# Editing a nanobody against macrophage migration inhibitory factor

The starting design was a 119-residue nanobody modelled against a mostly helical surface of macrophage migration inhibitory factor from Branchiostoma. All structures and binding effects here were computed, and none was measured.

Target sequence: MPSFVLKTNLARSAIPKDFVTETSKLIADILGKPEGYVCVCVEAELLMSYGGTDAPCCIVNLLSIGKLGLEENKSHTAAICEHVKKHLNIPGDRLYVNFHDMARQDVGRDGTTFAR

Starting design: QVQLQESGGGLVQAGGSLRLSCAASGSNFRIIYMGWYRQAPGKEREFVAAIYSNGSTSYRDSVKGRFTISRDNAKNTVYLQMNSLKPEDTAVYYCAALLDIGSSIRKYWGQGTQVTVSS

Modelled complex:
Amino acid sequence: MPSFVLKTNLARSAIPKDFVTETSKLIADILGKPEGYVCVCVEAELLMSYGGTDAPCCIVNLLSIGKLGLEENKSHTAAICEHVKKHLNIPGDRLYVNFHDMARQDVGRDGTTFAR
Amino acid sequence: QVQLQESGGGLVQAGGSLRLSCAASGSNFRIIYMGWYRQAPGKEREFVAAIYSNGSTSYRDSVKGRFTISRDNAKNTVYLQMNSLKPEDTAVYYCAALLDIGSSIRKYWGQGTQVTVSS
């Protein structure tokens, strides 16, 4: 179920064509989940500020059924910050990663939920 | 091609010590973090310890104070010093690394090394 949403004030042209697919692979890797359940969304050209300026920044929301936690999220943050810095040139101190641990009953797909 | 190779596992009595090593070999990569996970029979793989590129460390609560992760950057090697071992530490220990391979960032796993702690 991982859902990854990145919101940024970068121009659309600053987003590499393969960023969505490379992010999908990374999220599957770091969560240890099948890539077939990973959904990645990038929202560019948004009106944003961080720390009172409109220099490049982003907000990442990562939703997952499990594979999140105190120590795990430190590793996830390191991975996501390096990935975003590498591909988007946004430094890690101009972004937030918000982690959302979802219950199976609260995630729907294919006409039902992940609850048994 | 990147490879992770663990070594240092074995059989030890409770209260004893072991030192695990994991070397990352290959070319054209930068280490973002390296660490250790473990998996006991019938259980999910669980986080044990990690060391990040900035030198900071992270530990599972149940090993904190007993295990120490360290690295040798010149050798691309991470070590796990495991002291005061308990039977519940028995597991296959896997090295993991998150690497920048130039075109992308990827997570790699070693083959695992068995640690058995007898009571």

Numbering runs sequentially along each chain, without an antibody scheme. Residues belong to the binder unless marked as the target's.

In CDR1, R30 formed a salt bridge with target E82, I32 rested against that glutamate, and Y33 covered target S75 and A78. In CDR2, Y52 lay across target K74, S75 and A78, while S58 hydrogen-bonded to target E71, which framework F47 also touched. In CDR3, L98 met target A79, D100 and the G102 backbone held target K86, and I105 nestled among target L26, E82, H83 and K86. R106 paired with target E22, close to the like charge of target K25.

## Step 1: S58D, I105P, K107R

Compared with the starting design, these edits produced far looser predicted binding. The variant could not be placed reliably. Aspartate may have repelled target E71, and proline may have distorted CDR3, but no edit was isolated.

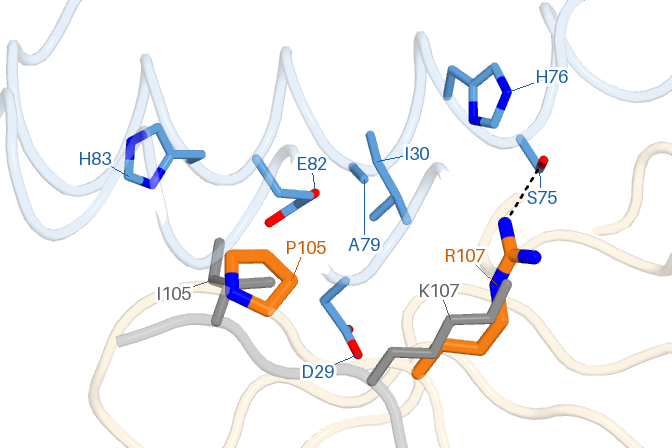
I105P and K107R, with old side chains gray, new ones orange and target residues, including D29, I30, E82 and H83, blue. The close-ups each come from a single predicted structure, whose polar contacts are dashed; some don't hold up in repeat predictions, and the text doesn't count them.

## Step 2: S103K

Our calculations indicated that S103K favored complex formation, and it was kept. Like serine, this CDR3 lysine only brushed target K86 and H87, though it also grazed target E22. R106 gained a salt bridge with target D29, so the benefit may have been indirect.

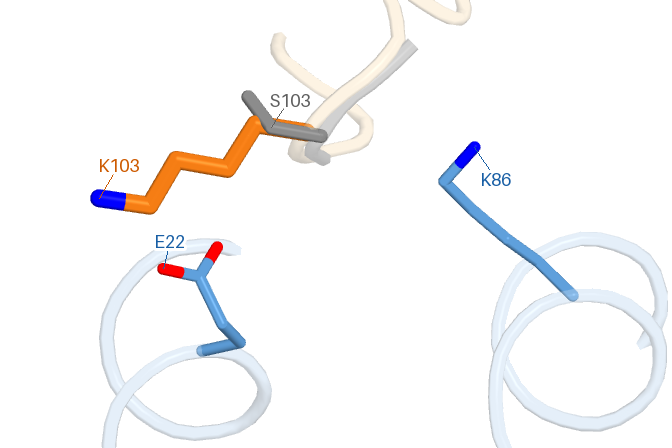
S103K beside target E22 and K86.

## Step 3: Y52E

What Y52E did to predicted binding was weaken it. Tyrosine had covered target K74, S75 and A78 and hydrogen-bonded to that serine, whereas glutamate made no lasting contact. D100 and I105 also lost packing against target K86. This helix seemed to need the broad face of a ring.

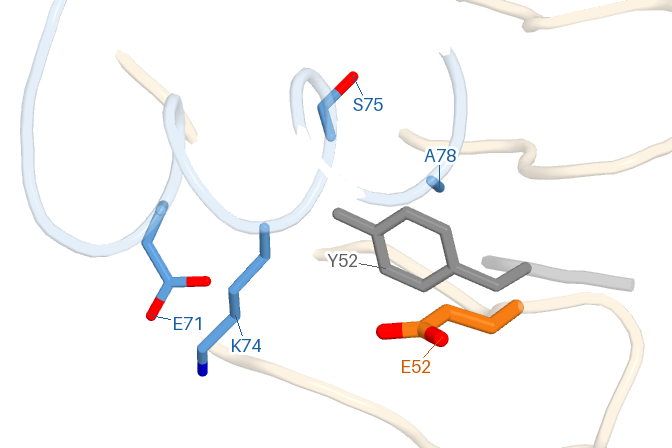
Y52E beside target E71, K74, S75 and A78.

## Step 4: K107N

Compared with the best design so far, K107N in CDR3 produced looser predicted binding. Asparagine kept the backbone hydrogen bond that lysine now made to target D29, but lost the packing there, perhaps because it was shorter. The R106 salt bridge also moved from target D29 to target E22, near the repelling target K25.

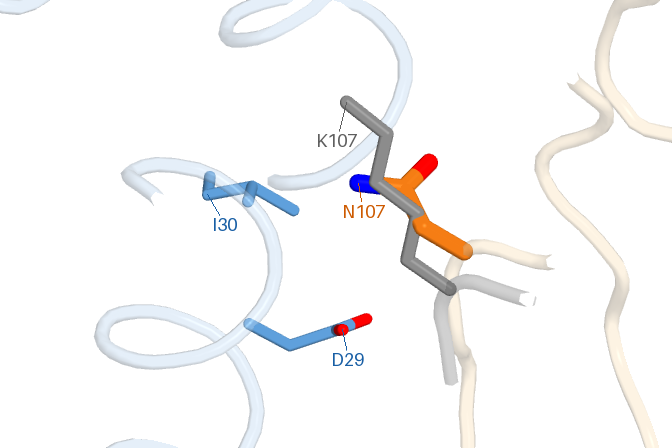
K107N beside target D29 and I30.

## Step 5: G102Y, R106H, K107E

Our calculations indicated that these CDR3 edits strongly disfavored complex formation. G102 had bonded to target K86, and R106 and K107 to target D29, but no trustworthy arrangement emerged afterward. Swapping positive charge for negative near an aspartate was one plausible cause, and losing glycine's flexibility another.

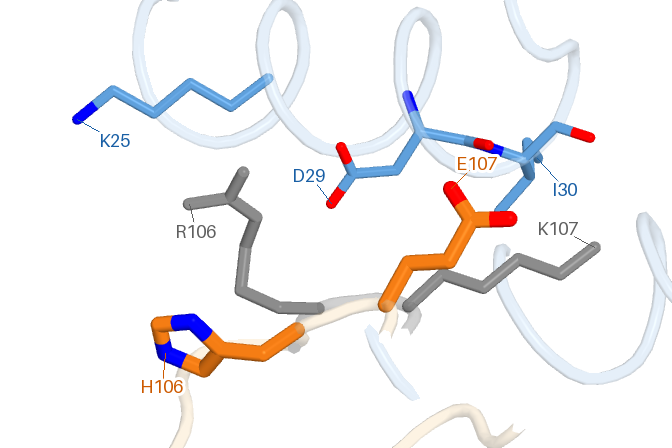
K107E and R106H, laid onto the earlier design's pose, beside target K25, D29 and I30.

## Step 6: Y52F, N54D, K107M

These edits strengthened predicted binding, and all were carried forward. F52 still covered target K74, S75 and A78 without tyrosine's hydrogen bonds. M107 lay against target D29 and also target I30, a natural partner for a nonpolar chain. Position 54 in CDR2 had no stable contact before or after, and F47 gained one with target E72. No edit could be credited alone.

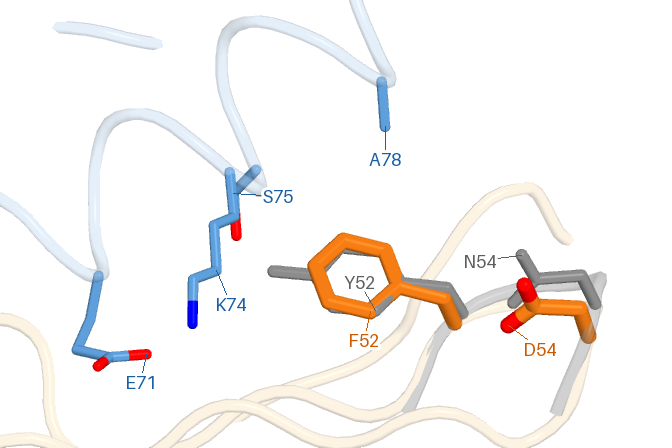
Y52F and N54D with target E71, K74, S75 and A78.

## Step 7: Y33Q, K103S, M107L

Against the best design so far, this combination produced looser predicted binding. Q33 traded packing on target S75 and A78 for hydrogen bonds to that serine. L107 held target D29 but no longer target I30, and K103S undid an earlier helpful edit. Any of these could have contributed.

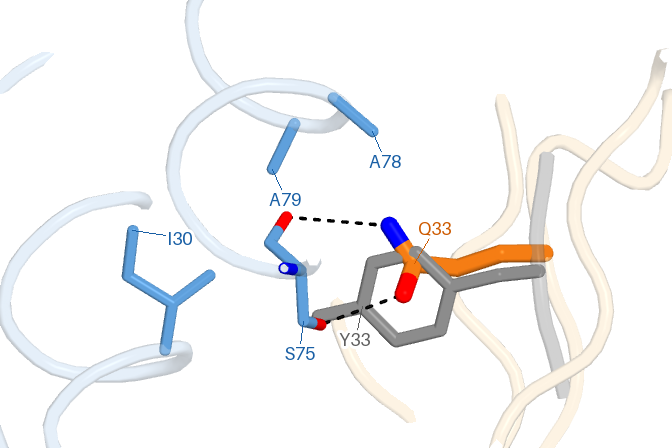
Y33Q beside target I30, S75, A78 and A79.

## Step 8: Y33R

Our calculations indicated that Y33R disfavored complex formation. Arginine touched and hydrogen-bonded to target S75 but gave up target A78. A salt bridge from framework K64 to target E71 also disappeared, as did I105's contact with target K86. The new hydrogen bond apparently did not repay these losses.

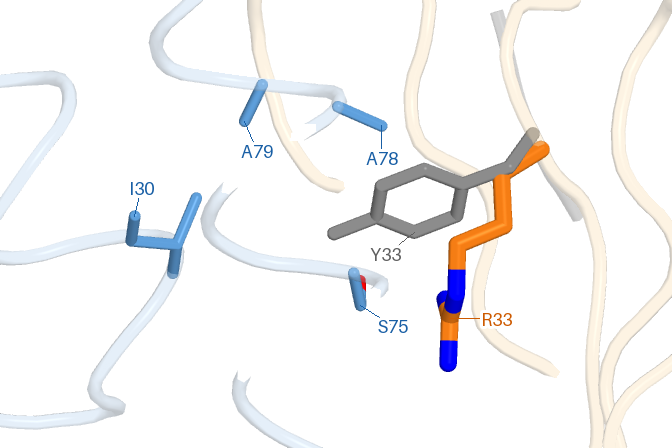
Y33R beside target I30, S75, A78 and A79.

## Step 9: Y33E, A50Y, I105K

The predicted effect of these edits was to weaken binding greatly. With no dependable model of the complex, the cause stayed uncertain. Charges replaced the packing side chains Y33 and I105, and tyrosine may have crowded the CDR2 spot where A50 had grazed target S75.

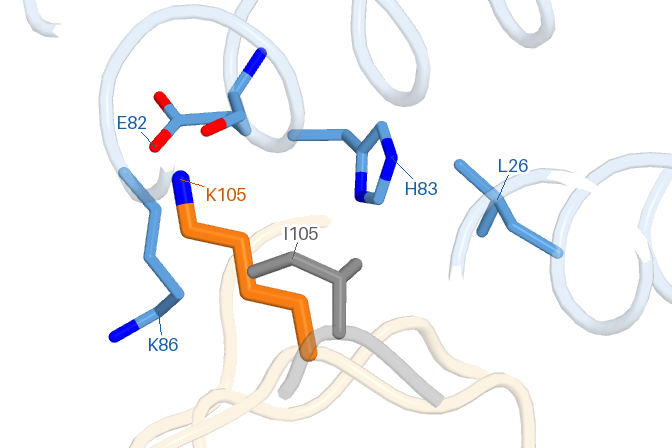
I105K, laid onto the earlier design's pose, among target L26, E82, H83 and K86.

## Step 10: I32M

Compared with the best design so far, I32M produced far looser predicted binding. Methionine still touched target E82, but R30 lost its salt bridge there and I105 lost target L26. Isoleucine's compact shape, branched next to the backbone, may have helped position these other contacts.

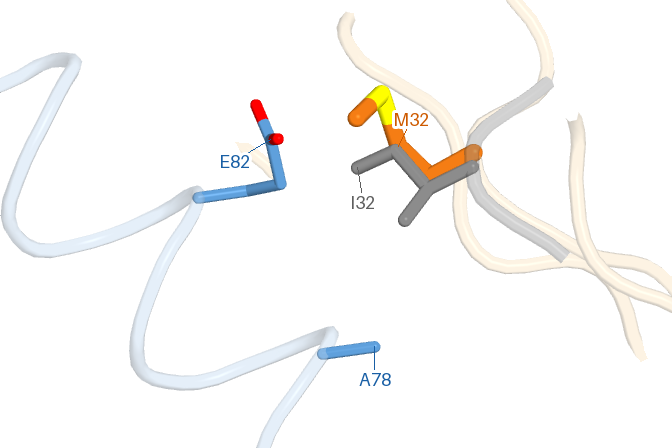
I32M beside target A78 and E82.

## Step 11: R106S

Our calculations indicated that R106S was roughly neutral toward complex formation, and arginine stayed. In this design it only skimmed target D29, as did serine, so there was apparently little to lose.

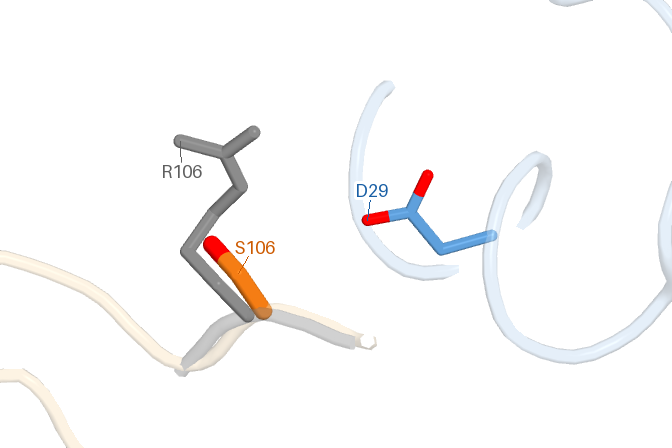
R106S beside target D29.

## Step 12: Y33P

What Y33P did to predicted binding was weaken it sharply. Tyrosine's contacts with target S75 and A78 vanished without replacement. Proline probably lacked the reach, and may also have strained the backbone.

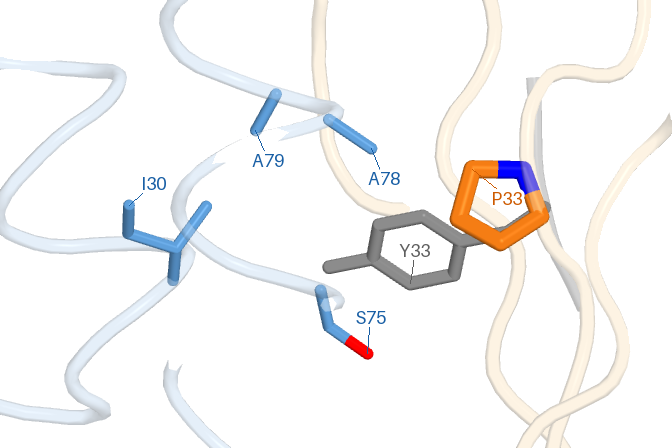
Y33P with target I30, S75, A78 and A79.

## Step 13: I32E

Against the best design so far, I32E produced far looser predicted binding. The side chain still met target E82, but now with a like charge. As with methionine, R30 lost target E82 and I105 lost target L26, suggesting a problem of shape as well as repulsion.

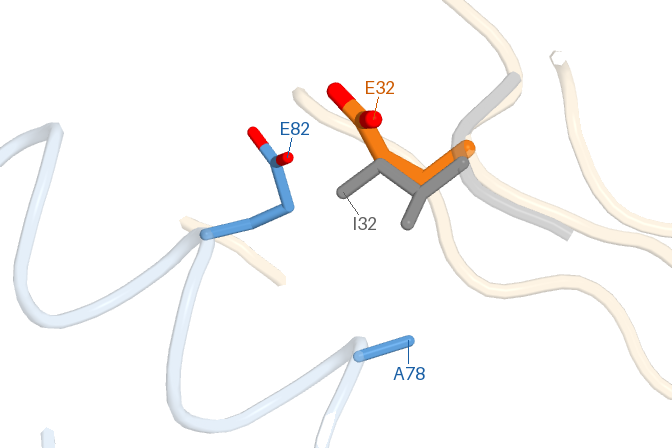
I32E beside target A78 and E82.

## Step 14: R30M, Y33W, S58G

Our calculations indicated that these edits strongly disfavored complex formation. M30 lost the salt bridge to target E82, and G58 lost the hydrogen bond to target E71. W33 touched target S75 and bonded to its backbone, but left target A78. Tryptophan's own effect could not be separated from the polar losses.

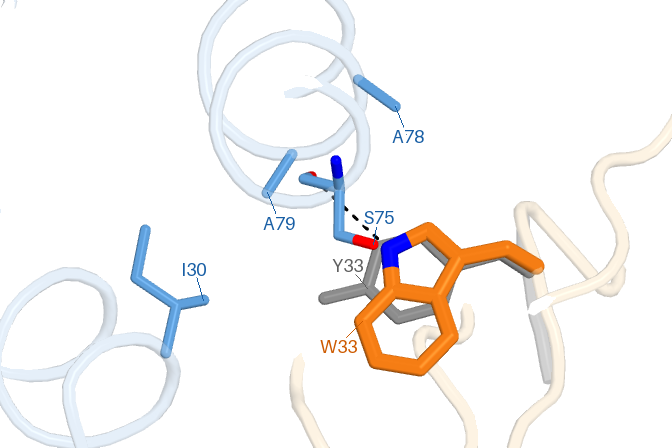
Y33W beside target I30, S75, A78 and A79.

## Step 15: A50L

What A50L did to predicted binding was strengthen it, and it was kept. Leucine, like alanine, only grazed target S75. M107 gained a backbone hydrogen bond to target D29, while Y33 lost target A78 and F47 lost target E72. These mixed changes did not explain the gain.

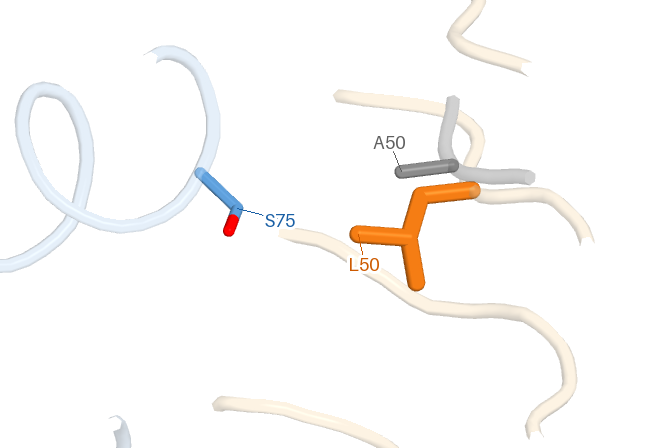
A50L beside target S75.

## Step 16: I32L, I105L, R106D

Compared with the best design so far, these edits produced far looser predicted binding. L32 still met target E82, while L105 kept target E82 and H83 but lost target L26 and K86. D106 formed a salt bridge with target K25 in place of arginine's with target D29, and M107 lost its backbone hydrogen bond. Leucine may have fitted poorly, though the charge reversal confounded that reading.

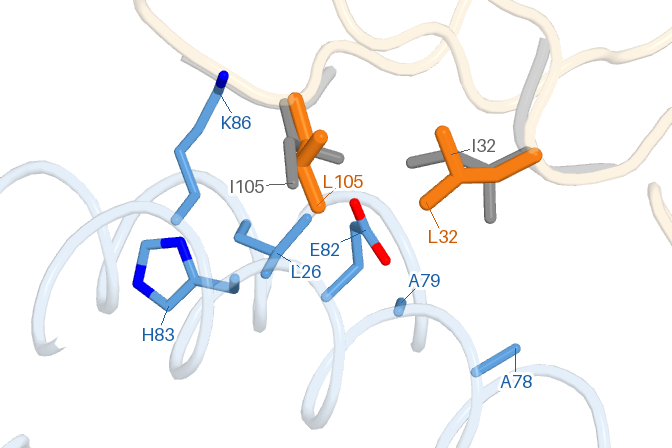
I105L and I32L among target L26, A78, E82, H83 and K86.

## Step 17: L98D

Our calculations indicated that L98D strongly disfavored complex formation. Leucine had rested against target A79, and the variant found no convincing placement. Burying a charge against a nonpolar surface was the likely cost.

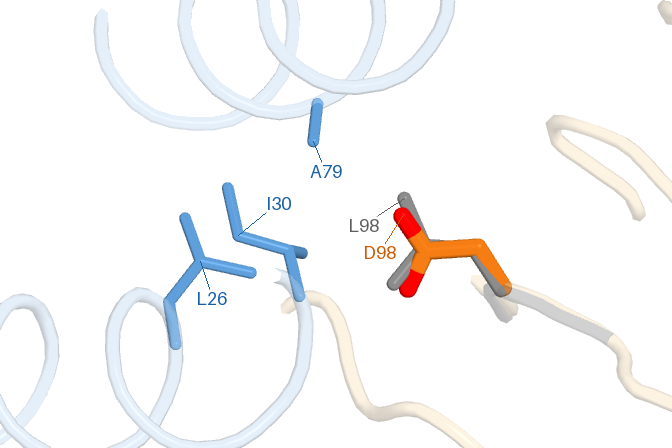
L98D, laid onto the earlier design's pose, near target L26, I30 and A79.

## Step 18: Y33S

The predicted effect of Y33S was much weaker binding. Serine did not maintain tyrosine's contact with target S75, and M107 lost its packing against target D29. New contacts from F47, L50 and L98 apparently could not replace the ring.

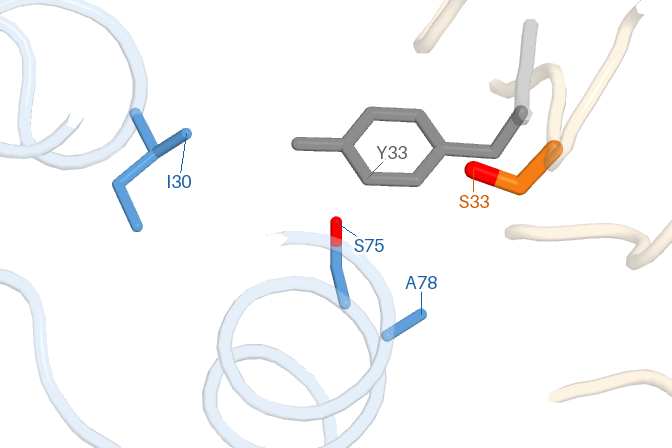
Y33S with target I30, S75 and A78.

## Step 19: L50T

Against the best design so far, L50T produced about equivalent predicted binding, and leucine stayed. Threonine hydrogen-bonded to target S75, which leucine had only brushed, while Y33 regained target A78 and F47 regained target E72. Added contacts thus did not guarantee a better prediction.

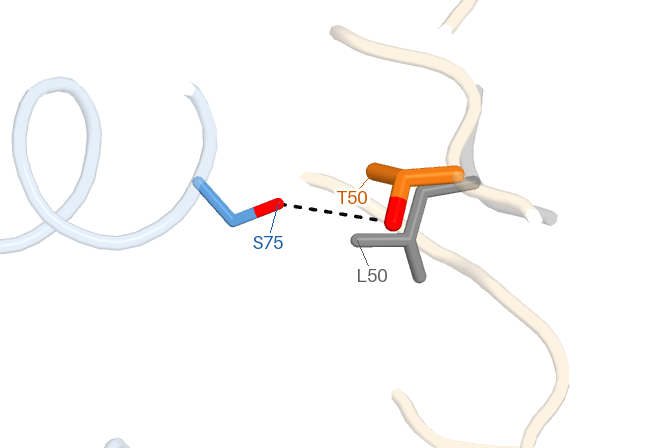
L50T beside target S75.

## What the target wanted

The overall best design came from step 15 and carried A50L, Y52F, N54D, S103K and K107M. It was predicted to bind far better than the start, with a confidently modelled interface.

Final design: QVQLQESGGGLVQAGGSLRLSCAASGSNFRIIYMGWYRQAPGKEREFVALIFSDGSTSYRDSVKGRFTISRDNAKNTVYLQMNSLKPEDTAVYYCAALLDIGKSIRMYWGQGTQVTVSS

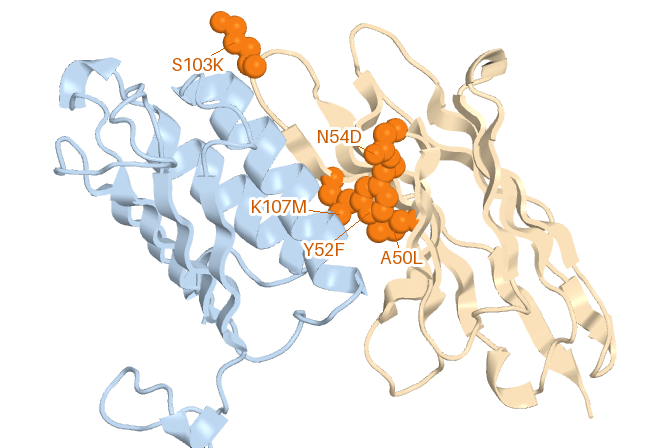
The final complex, with the target pale blue, the binder pale orange and side chains that differ from the start as orange spheres.

The predictions favored well-fitted nonpolar and aromatic side chains along the target's helices: isoleucine at 32 against target E82, tyrosine at 33 over target S75, a ring at 52 across target K74, S75 and A78, and leucine at 98 against target A79. Isoleucine at 105 and methionine at 107 also belonged to this surface, though the evidence for both came from combined edits.

Polar contacts surrounded them in the favored model: R30 with target E82, D100 and the G102 backbone with target K86, S58 and K64 with target E71, and framework E44 with target K67. Lysine was preferred to serine at 103. Position 50 accepted leucine or threonine, and 106 tolerated serine when tested.

The predictions argued against acidic side chains at 32, 52 or 98, against trading the ring at 33 for a small or charged residue, and against assuming that another hydrophobic side chain could stand in for isoleucine at 32.